Minibinder designs against a bacterial peroxiredoxin

Target, a bacterial peroxiredoxin: MTEKMAMVVSTNEIDKLITIFNLALGGASMGMEVILFFSFHGLELLKKDKSGDSYQKPDRSLEKMMAHPKFPSIDQMVIMCKEMGVKFIACSQSMEFMGLTREDLLPVVDRVAGVATFLADAGDAKINLML

Starting binder: SSIEEQIRGARRVVRRLEREADPEDAREAREEFREDMRDAEDLSPEDRAFFALMRLYKTAARLKRAIRRQRQ

This is the structural model for those sequences.
Amino acid sequence: MTEKMAMVVSTNEIDKLITIFNLALGGASMGMEVILFFSFHGLELLKKDKSGDSYQKPDRSLEKMMAHPKFPSIDQMVIMCKEMGVKFIACSQSMEFMGLTREDLLPVVDRVAGVATFLADAGDAKINLML
Amino acid sequence: SSIEEQIRGARRVVRRLEREADPEDAREAREEFREDMRDAEDLSPEDRAFFALMRLYKTAARLKRAIRRQRQ
Repeated sequence: MTEKMAMVVSTNEIDKLITIFNLALGGASMGMEVILFFSFHGLELLKKDKSGDSYQKPDRSLEKMMAHPKFPSIDQMVIMCKEMGVKFIACSQSMEFMGLTREDLLPVVDRVAGVATFLADAGDAKINLML
Repeated sequence: SSIEEQIRGARRVVRRLEREADPEDAREAREEFREDMRDAEDLSPEDRAFFALMRLYKTAARLKRAIRRQRQ
């Protein structure tokens, strides 16, 4: 039986996003089914048109490492997750509050679904995290 | 350490994917990783470990894409 990891992503803080993607990539590399459910500030990552203030500034030490030319950007980490089979779900309720449609979101988004669908999918997950 | 365990796990995944990919794609992915790690020699040991982990995940993603292009 494939172990499942489910994470609710409601933040645009860079240091938290790096933690989230490290866990997602780690879980996927271990053979887990990984599902990310994006709501509110987390949905900012999935928009095609991101404003310059879409992310909160990381702390100083993390900022230096992220400036290194070969360190993956947040956008590259999203692509890495997709290549590893991580599922990206956009919260339909959050989209409604934010005035977004599926056309406003990047192709990497696998589903638009509500909280009830997410809870049904995540109910038997071995690992459940909210960040 | 916990980061070293994650690195060992990521390396295991990369080695598995290298066996599935065409030899040329596997060689190119290994060369890219080596170049990336040479570019990171100025980082502290702790920062370099996390950098290496992220580069291993990027290498794994690159290999998965290459394998998909091969089609079975």

All structures and effects described here are computed rather than measured, and real binding may differ.

Were the binder to take on Q6G + L53H, the predicted result would be a large loss of binding. Gln6, in the binder's first helix, hydrogen-bonds to target Asn22, which Leu53 in the third helix only grazes. With both replaced, the model cannot place the binder reliably. Glycine removes the hydrogen-bonding side chain and tends to loosen helices, while histidine brings a polar ring to a hydrophobic position, so either could be responsible. The starting sequence remains the baseline.

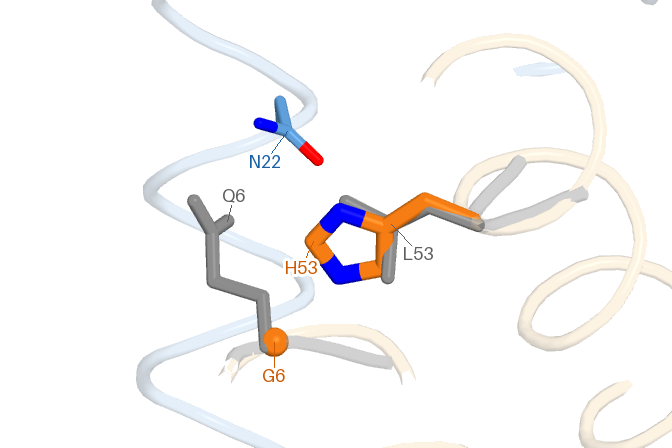
Q6G and L53H near target Asn22, with old side chains in gray, new ones in orange and target residues in blue. These views use one predicted model apiece and draw its polar contacts as dashes; the discussion ignores those that don't recur across predictions.

With L43F + F50L in place, predicted binding falls. Phe50, in the binder's third helix, lies against target Ile18, Met65 and Phe71, whereas leucine reaches only Met65. The new phenylalanine at binder loop position 43 finds target Met65 and His68. That gain may not make up for the thinner hydrophobic cover at 50, though the changes are not tested apart. Neither is kept.

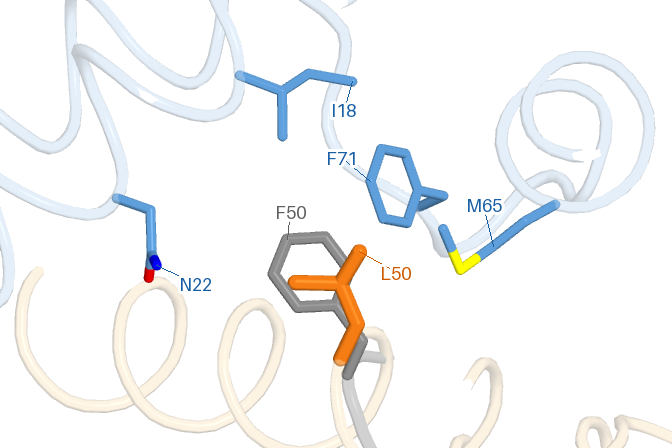
F50L with target Ile18, Asn22, Met65 and Phe71.

The short version for L53S: likely worse binding. Serine gives up leucine's faint contact with target Asn22. Elsewhere, binder Met54 gains target Met77, but binder Arg55 loses its hydrogen bond to the backbone of target Lys70. Leu53 may matter more for holding its helix in position than for touching the target, and it stays.

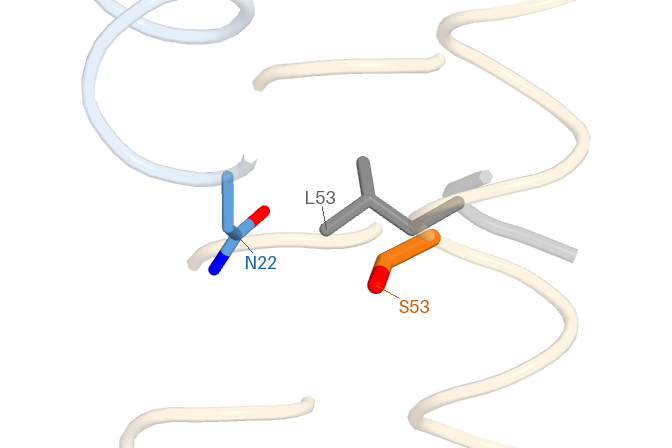
L53S beside target Asn22.

Were the binder to take on D39E, the expected result would be little change in binding. This second-helix position keeps its backbone hydrogen bond to target His68, and the longer glutamate also reaches target Lys70. Binder Asp42 and Leu43 pick up contacts with His68 too. These additions along the target's loop bring no evident advantage, so the baseline keeps Asp39.

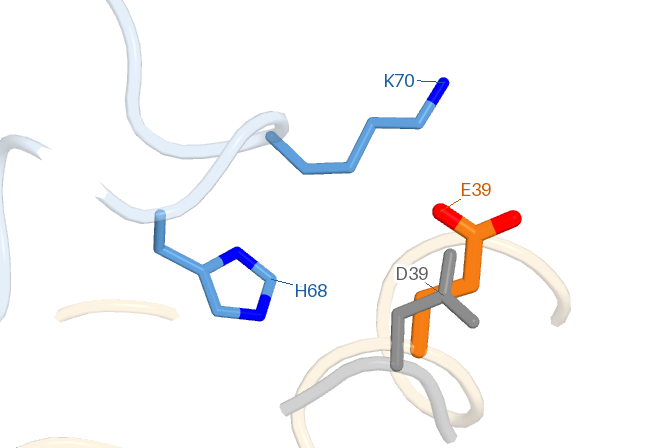
D39E with target His68 and Lys70.

With Y57F in place, predicted binding falls sharply. Tyr57, in the binder's third helix, rests on target Leu25 and Gly26, where glycine's lack of a side chain leaves room for a ring. Phenylalanine removes only the hydroxyl, yet no dependable complex emerges. The hydroxyl seems to matter, but the baseline contacts show no hydrogen bond that would explain why. The change is dropped.

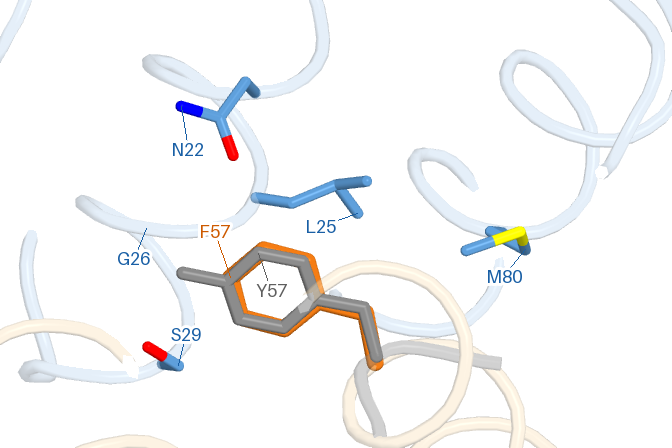
Y57F among target Asn22, Leu25, Gly26, Ser29 and Met80.

The short version for Y57S: likely much worse binding. Serine offers a hydroxyl but is far too short to cover target Leu25 and Gly26 as tyrosine does, and the binder's placement becomes uncertain. A hydroxyl close to the backbone appears to be no substitute, so Tyr57 stays.

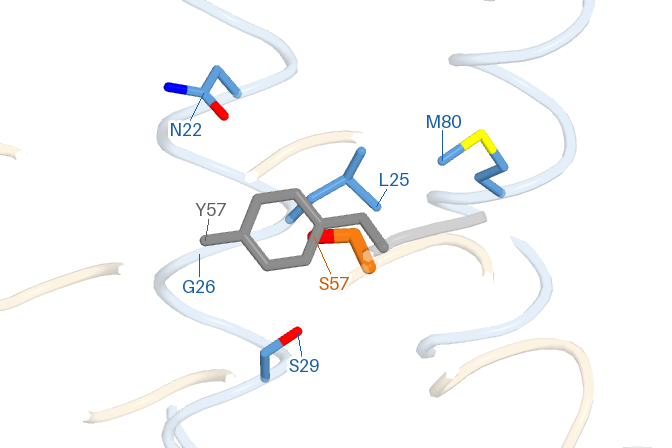
Y57S among target Asn22, Leu25, Gly26, Ser29 and Met80.

Were the binder to take on Y57V, the modelled result would be a large loss of binding. Valine is hydrophobic but short and branched, unlike the flat ring that lies over target Leu25 and Gly26, and the model finds no convincing arrangement. Together, the substitutions at 57 suggest that the site needs tyrosine's ring and hydroxyl at once. The baseline is unchanged.

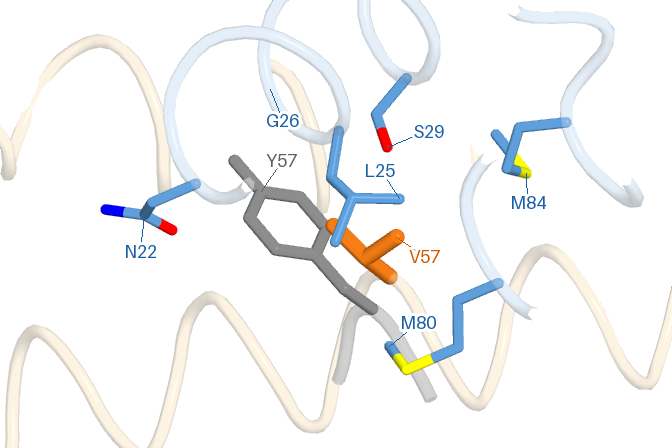
Y57V among target Asn22, Leu25, Gly26, Ser29, Met80 and Met84.

With D47N + K64R in place, expected binding falls. Both positions are in the binder's third helix. Asparagine at 47 sheds a negative charge and meets target Met65 more fully than aspartate does, while arginine at 64 keeps lysine's charge and its contact with target Met84. The contacts do not account for the decline or point to either change. Both are set aside.

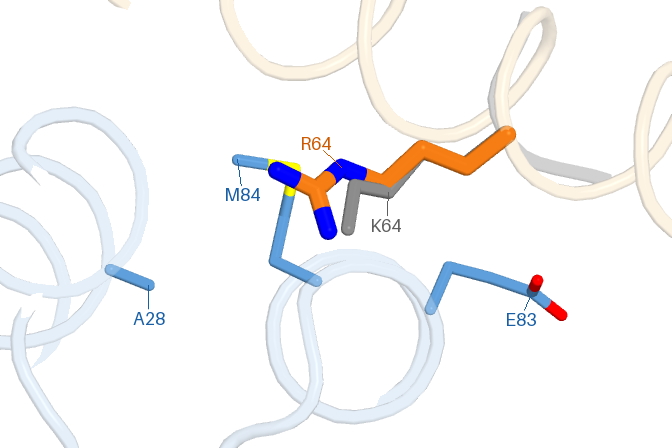
K64R with target Ala28, Glu83 and Met84.

The short version for F51K + M54L: likely much worse binding. In the baseline, binder Phe51 sits against target His68, Lys70 and Phe71, and binder Met54 against target Asn22, Phe71 and Pro72. The new design has no trustworthy position on the target. Lysine puts a positive charge where a ring lay beside Lys70, and leucine is less pliable than methionine. Either could spoil the fit to this loop, and neither is carried forward.

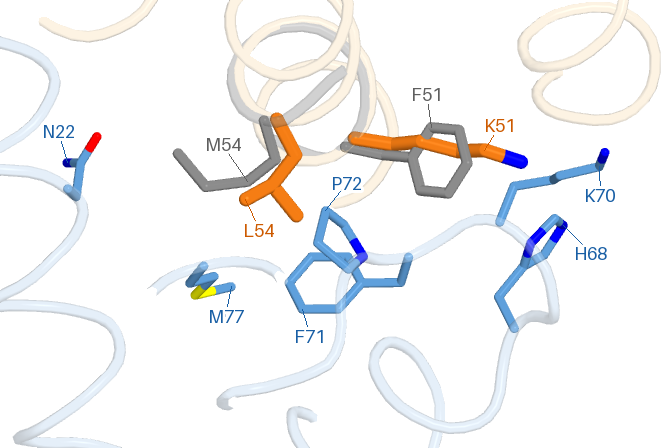
F51K and M54L laid onto the earlier design's pose, with target Asn22, His68, Lys70, Phe71, Pro72 and Met77.

Were the binder to take on A61N, the predicted result would be a large loss of binding. Ala61, in the binder's third helix, sits against target Met80 and Glu83, and with asparagine the model no longer settles on a complex. The helices probably approach too closely here for a larger, polar side chain. Alanine is retained.

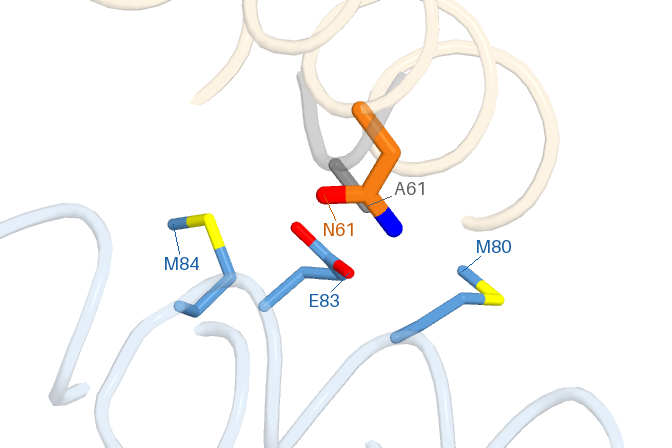
A61N with target Met80, Glu83 and Met84.

With M54I + R68H in place, computed binding falls. Isoleucine keeps methionine's contacts with target Asn22, Phe71 and Pro72 and adds Met77, although binder Phe50 loses touch with Phe71. Near the end of the binder's third helix, histidine gives up Arg68's salt bridge to target Glu83 and its hydrogen bond to that residue's backbone. Losing this polar anchor is a plausible cause, but the altered packing could contribute as well. Both changes are dropped.

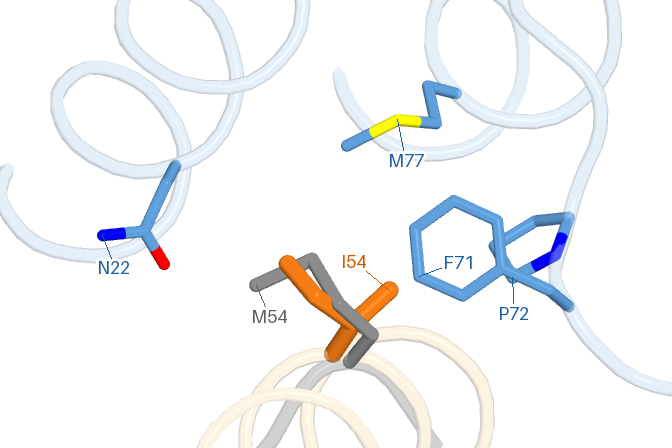
M54I with target Asn22, Phe71, Pro72 and Met77.

The short version for E5R: likely better binding. Neither glutamate nor arginine at this first-helix position makes a lasting contact with the target, so no direct interaction explains the gain. Reversing the charge might act through the binder's own fold or through longer-range electrostatics. The E5R design becomes the baseline.

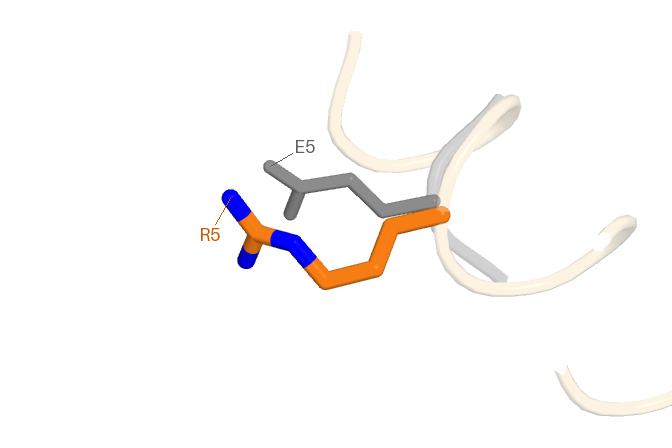
E5R, with no target residue close enough to be drawn.

Were the binder to take on L43Y + R55V, the expected result would be about the same binding. In the new baseline, binder Leu43 lies against target Met65 and His68, which tyrosine only brushes. Valine at 55 cannot make arginine's hydrogen bond to the backbone of target Lys70, but binder Lys58 takes it over. Binder Asp39 and Asp47 also gain contact with target His68 and Met65, respectively. These shifts may offset the losses, and the baseline stays as it is.

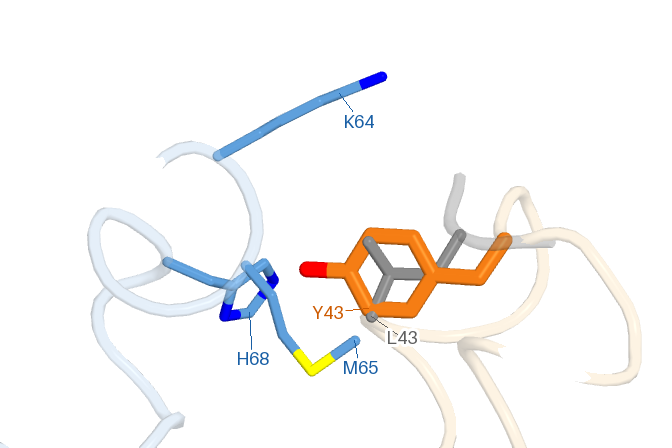
L43Y with target Lys64, Met65 and His68.

With F50Q in place, predicted binding falls. Binder Phe50 spans target Ile18, Asn22, Met65 and Phe71 in this baseline, and glutamine retains only Met65. New contacts from binder Asp47 to target Met65 and from binder Met54 to target Met77 do not compensate. Leucine shows the same retreat in the earlier paired design, which suggests that this largely hydrophobic patch needs a broad ring. Phe50 stays.

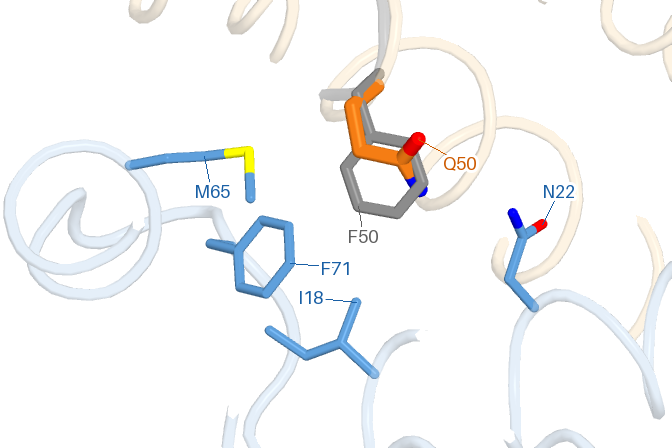
F50Q with target Ile18, Asn22, Met65 and Phe71.

The short version for K64W: likely much worse binding. Binder Lys64 rests against target Met84, and with tryptophan the binder cannot be positioned with any certainty. Although tryptophan often pairs well with methionine, its rigid bulk may not fit where a slender chain does. The change is not kept.

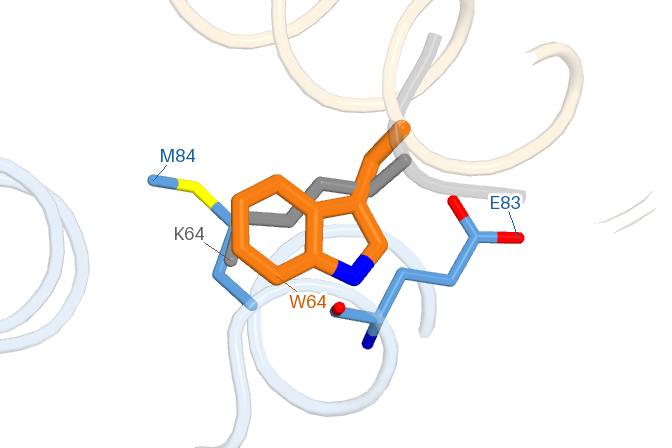
K64W with target Glu83 and Met84.

Were the binder to take on K64H, the modelled result would be a loss of binding. Histidine still touches target Met84, so the contacts alone do not explain it. Every design with arginine, tryptophan or histidine here fares worse, the arginine one alongside another change. Lysine's narrow, flexible shape may suit the position better than a broad, flat group, and it is retained.

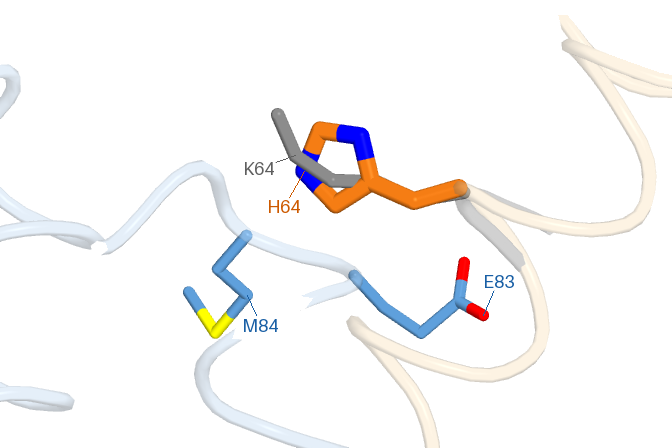
K64H with target Glu83 and Met84.

With R55K in place, predicted binding rises. Lysine, in the binder's third helix, keeps the hydrogen bond to the backbone of target Lys70 and also settles against target Pro72. Its amine can serve the same backbone carbonyl while its carbon chain lies along the proline ring, which probably makes a closer fit to the loop. R55K joins E5R in the baseline.

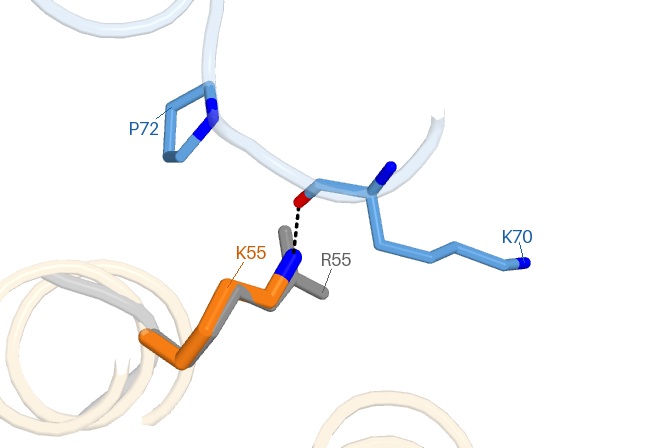
R55K with target Lys70 and Pro72.

The short version for V13F + K58A: likely better binding. Phenylalanine in the binder's first helix keeps valine's contact with target Ser29 and extends to Met84, which binder Lys64 no longer touches. Alanine at 58 still meets target Met80. An aromatic ring is a good partner for methionine, and alanine removes a charge from beside a hydrophobic surface, so either change or both could bring the gain. Both enter the baseline.

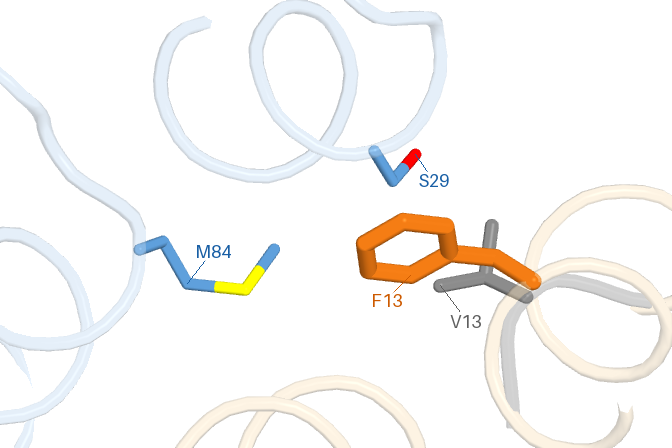
V13F with target Ser29 and Met84.

Were the binder to take on D42G, the expected result would be essentially unchanged binding. Asp42, in a binder loop, only skims target His68, and glycine loses that contact. The side chain seems to contribute little, and loops often tolerate glycine. With nothing gained, the baseline keeps Asp42.

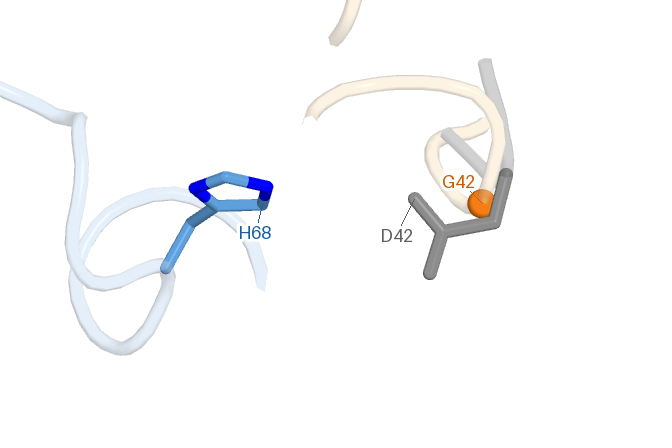
D42G beside target His68.

The best design overall carries E5R + V13F + R55K + K58A. It is predicted to bind far better than the starting binder, and its interface is modelled with confidence.

Final binder: SSIERQIRGARRFVRRLEREADPEDAREAREEFREDMRDAEDLSPEDRAFFALMKLYATAARLKRAIRRQRQ

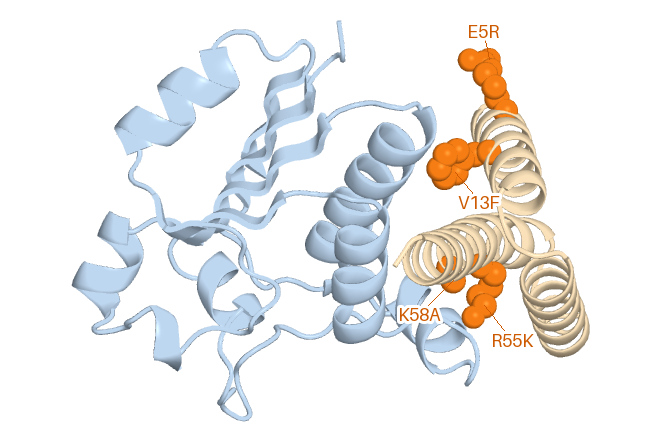
The whole final complex, with the target in pale blue, the binder in pale orange and side chains that differ from the start as orange spheres.

The predictions favor a binder whose third helix lays hydrophobic side chains across the target's helices and adjoining loop. Position 50 does best with phenylalanine, covering target Ile18, Met65 and Phe71. Position 57 wants tyrosine over target Leu25 and Gly26, and even phenylalanine is a poor replacement. Binder Phe51 and Met54 flank target Phe71 and appear worth keeping, although they are changed only in pairs. Against target Met80 and Met84, the favored design presents alanines at 58, 60 and 61, with the evidence for a small side chain clearest at 61. Phe13 reaches in from the first helix to target Ser29 and Met84, though its benefit cannot be separated from that of Ala58.

The favored polar contacts lie around this core. Binder Lys55 hydrogen-bonds to the backbone of target Lys70 while resting on Pro72. Binder Asp36 forms a salt bridge with Lys70, binder Asp39 makes a backbone hydrogen bond to target His68, and binder Arg65 and Arg68 pair with target Glu83. Arginine is also preferred to glutamate at binder position 5, without touching the target.

The predictions argue against replacing the rings at binder positions 50 and 57, putting a larger polar residue at 61, placing a ring at 64, or trading Leu53 for serine. Extra contacts along the edge of the target's loop, as with Glu39, bring no clear predicted gain on their own.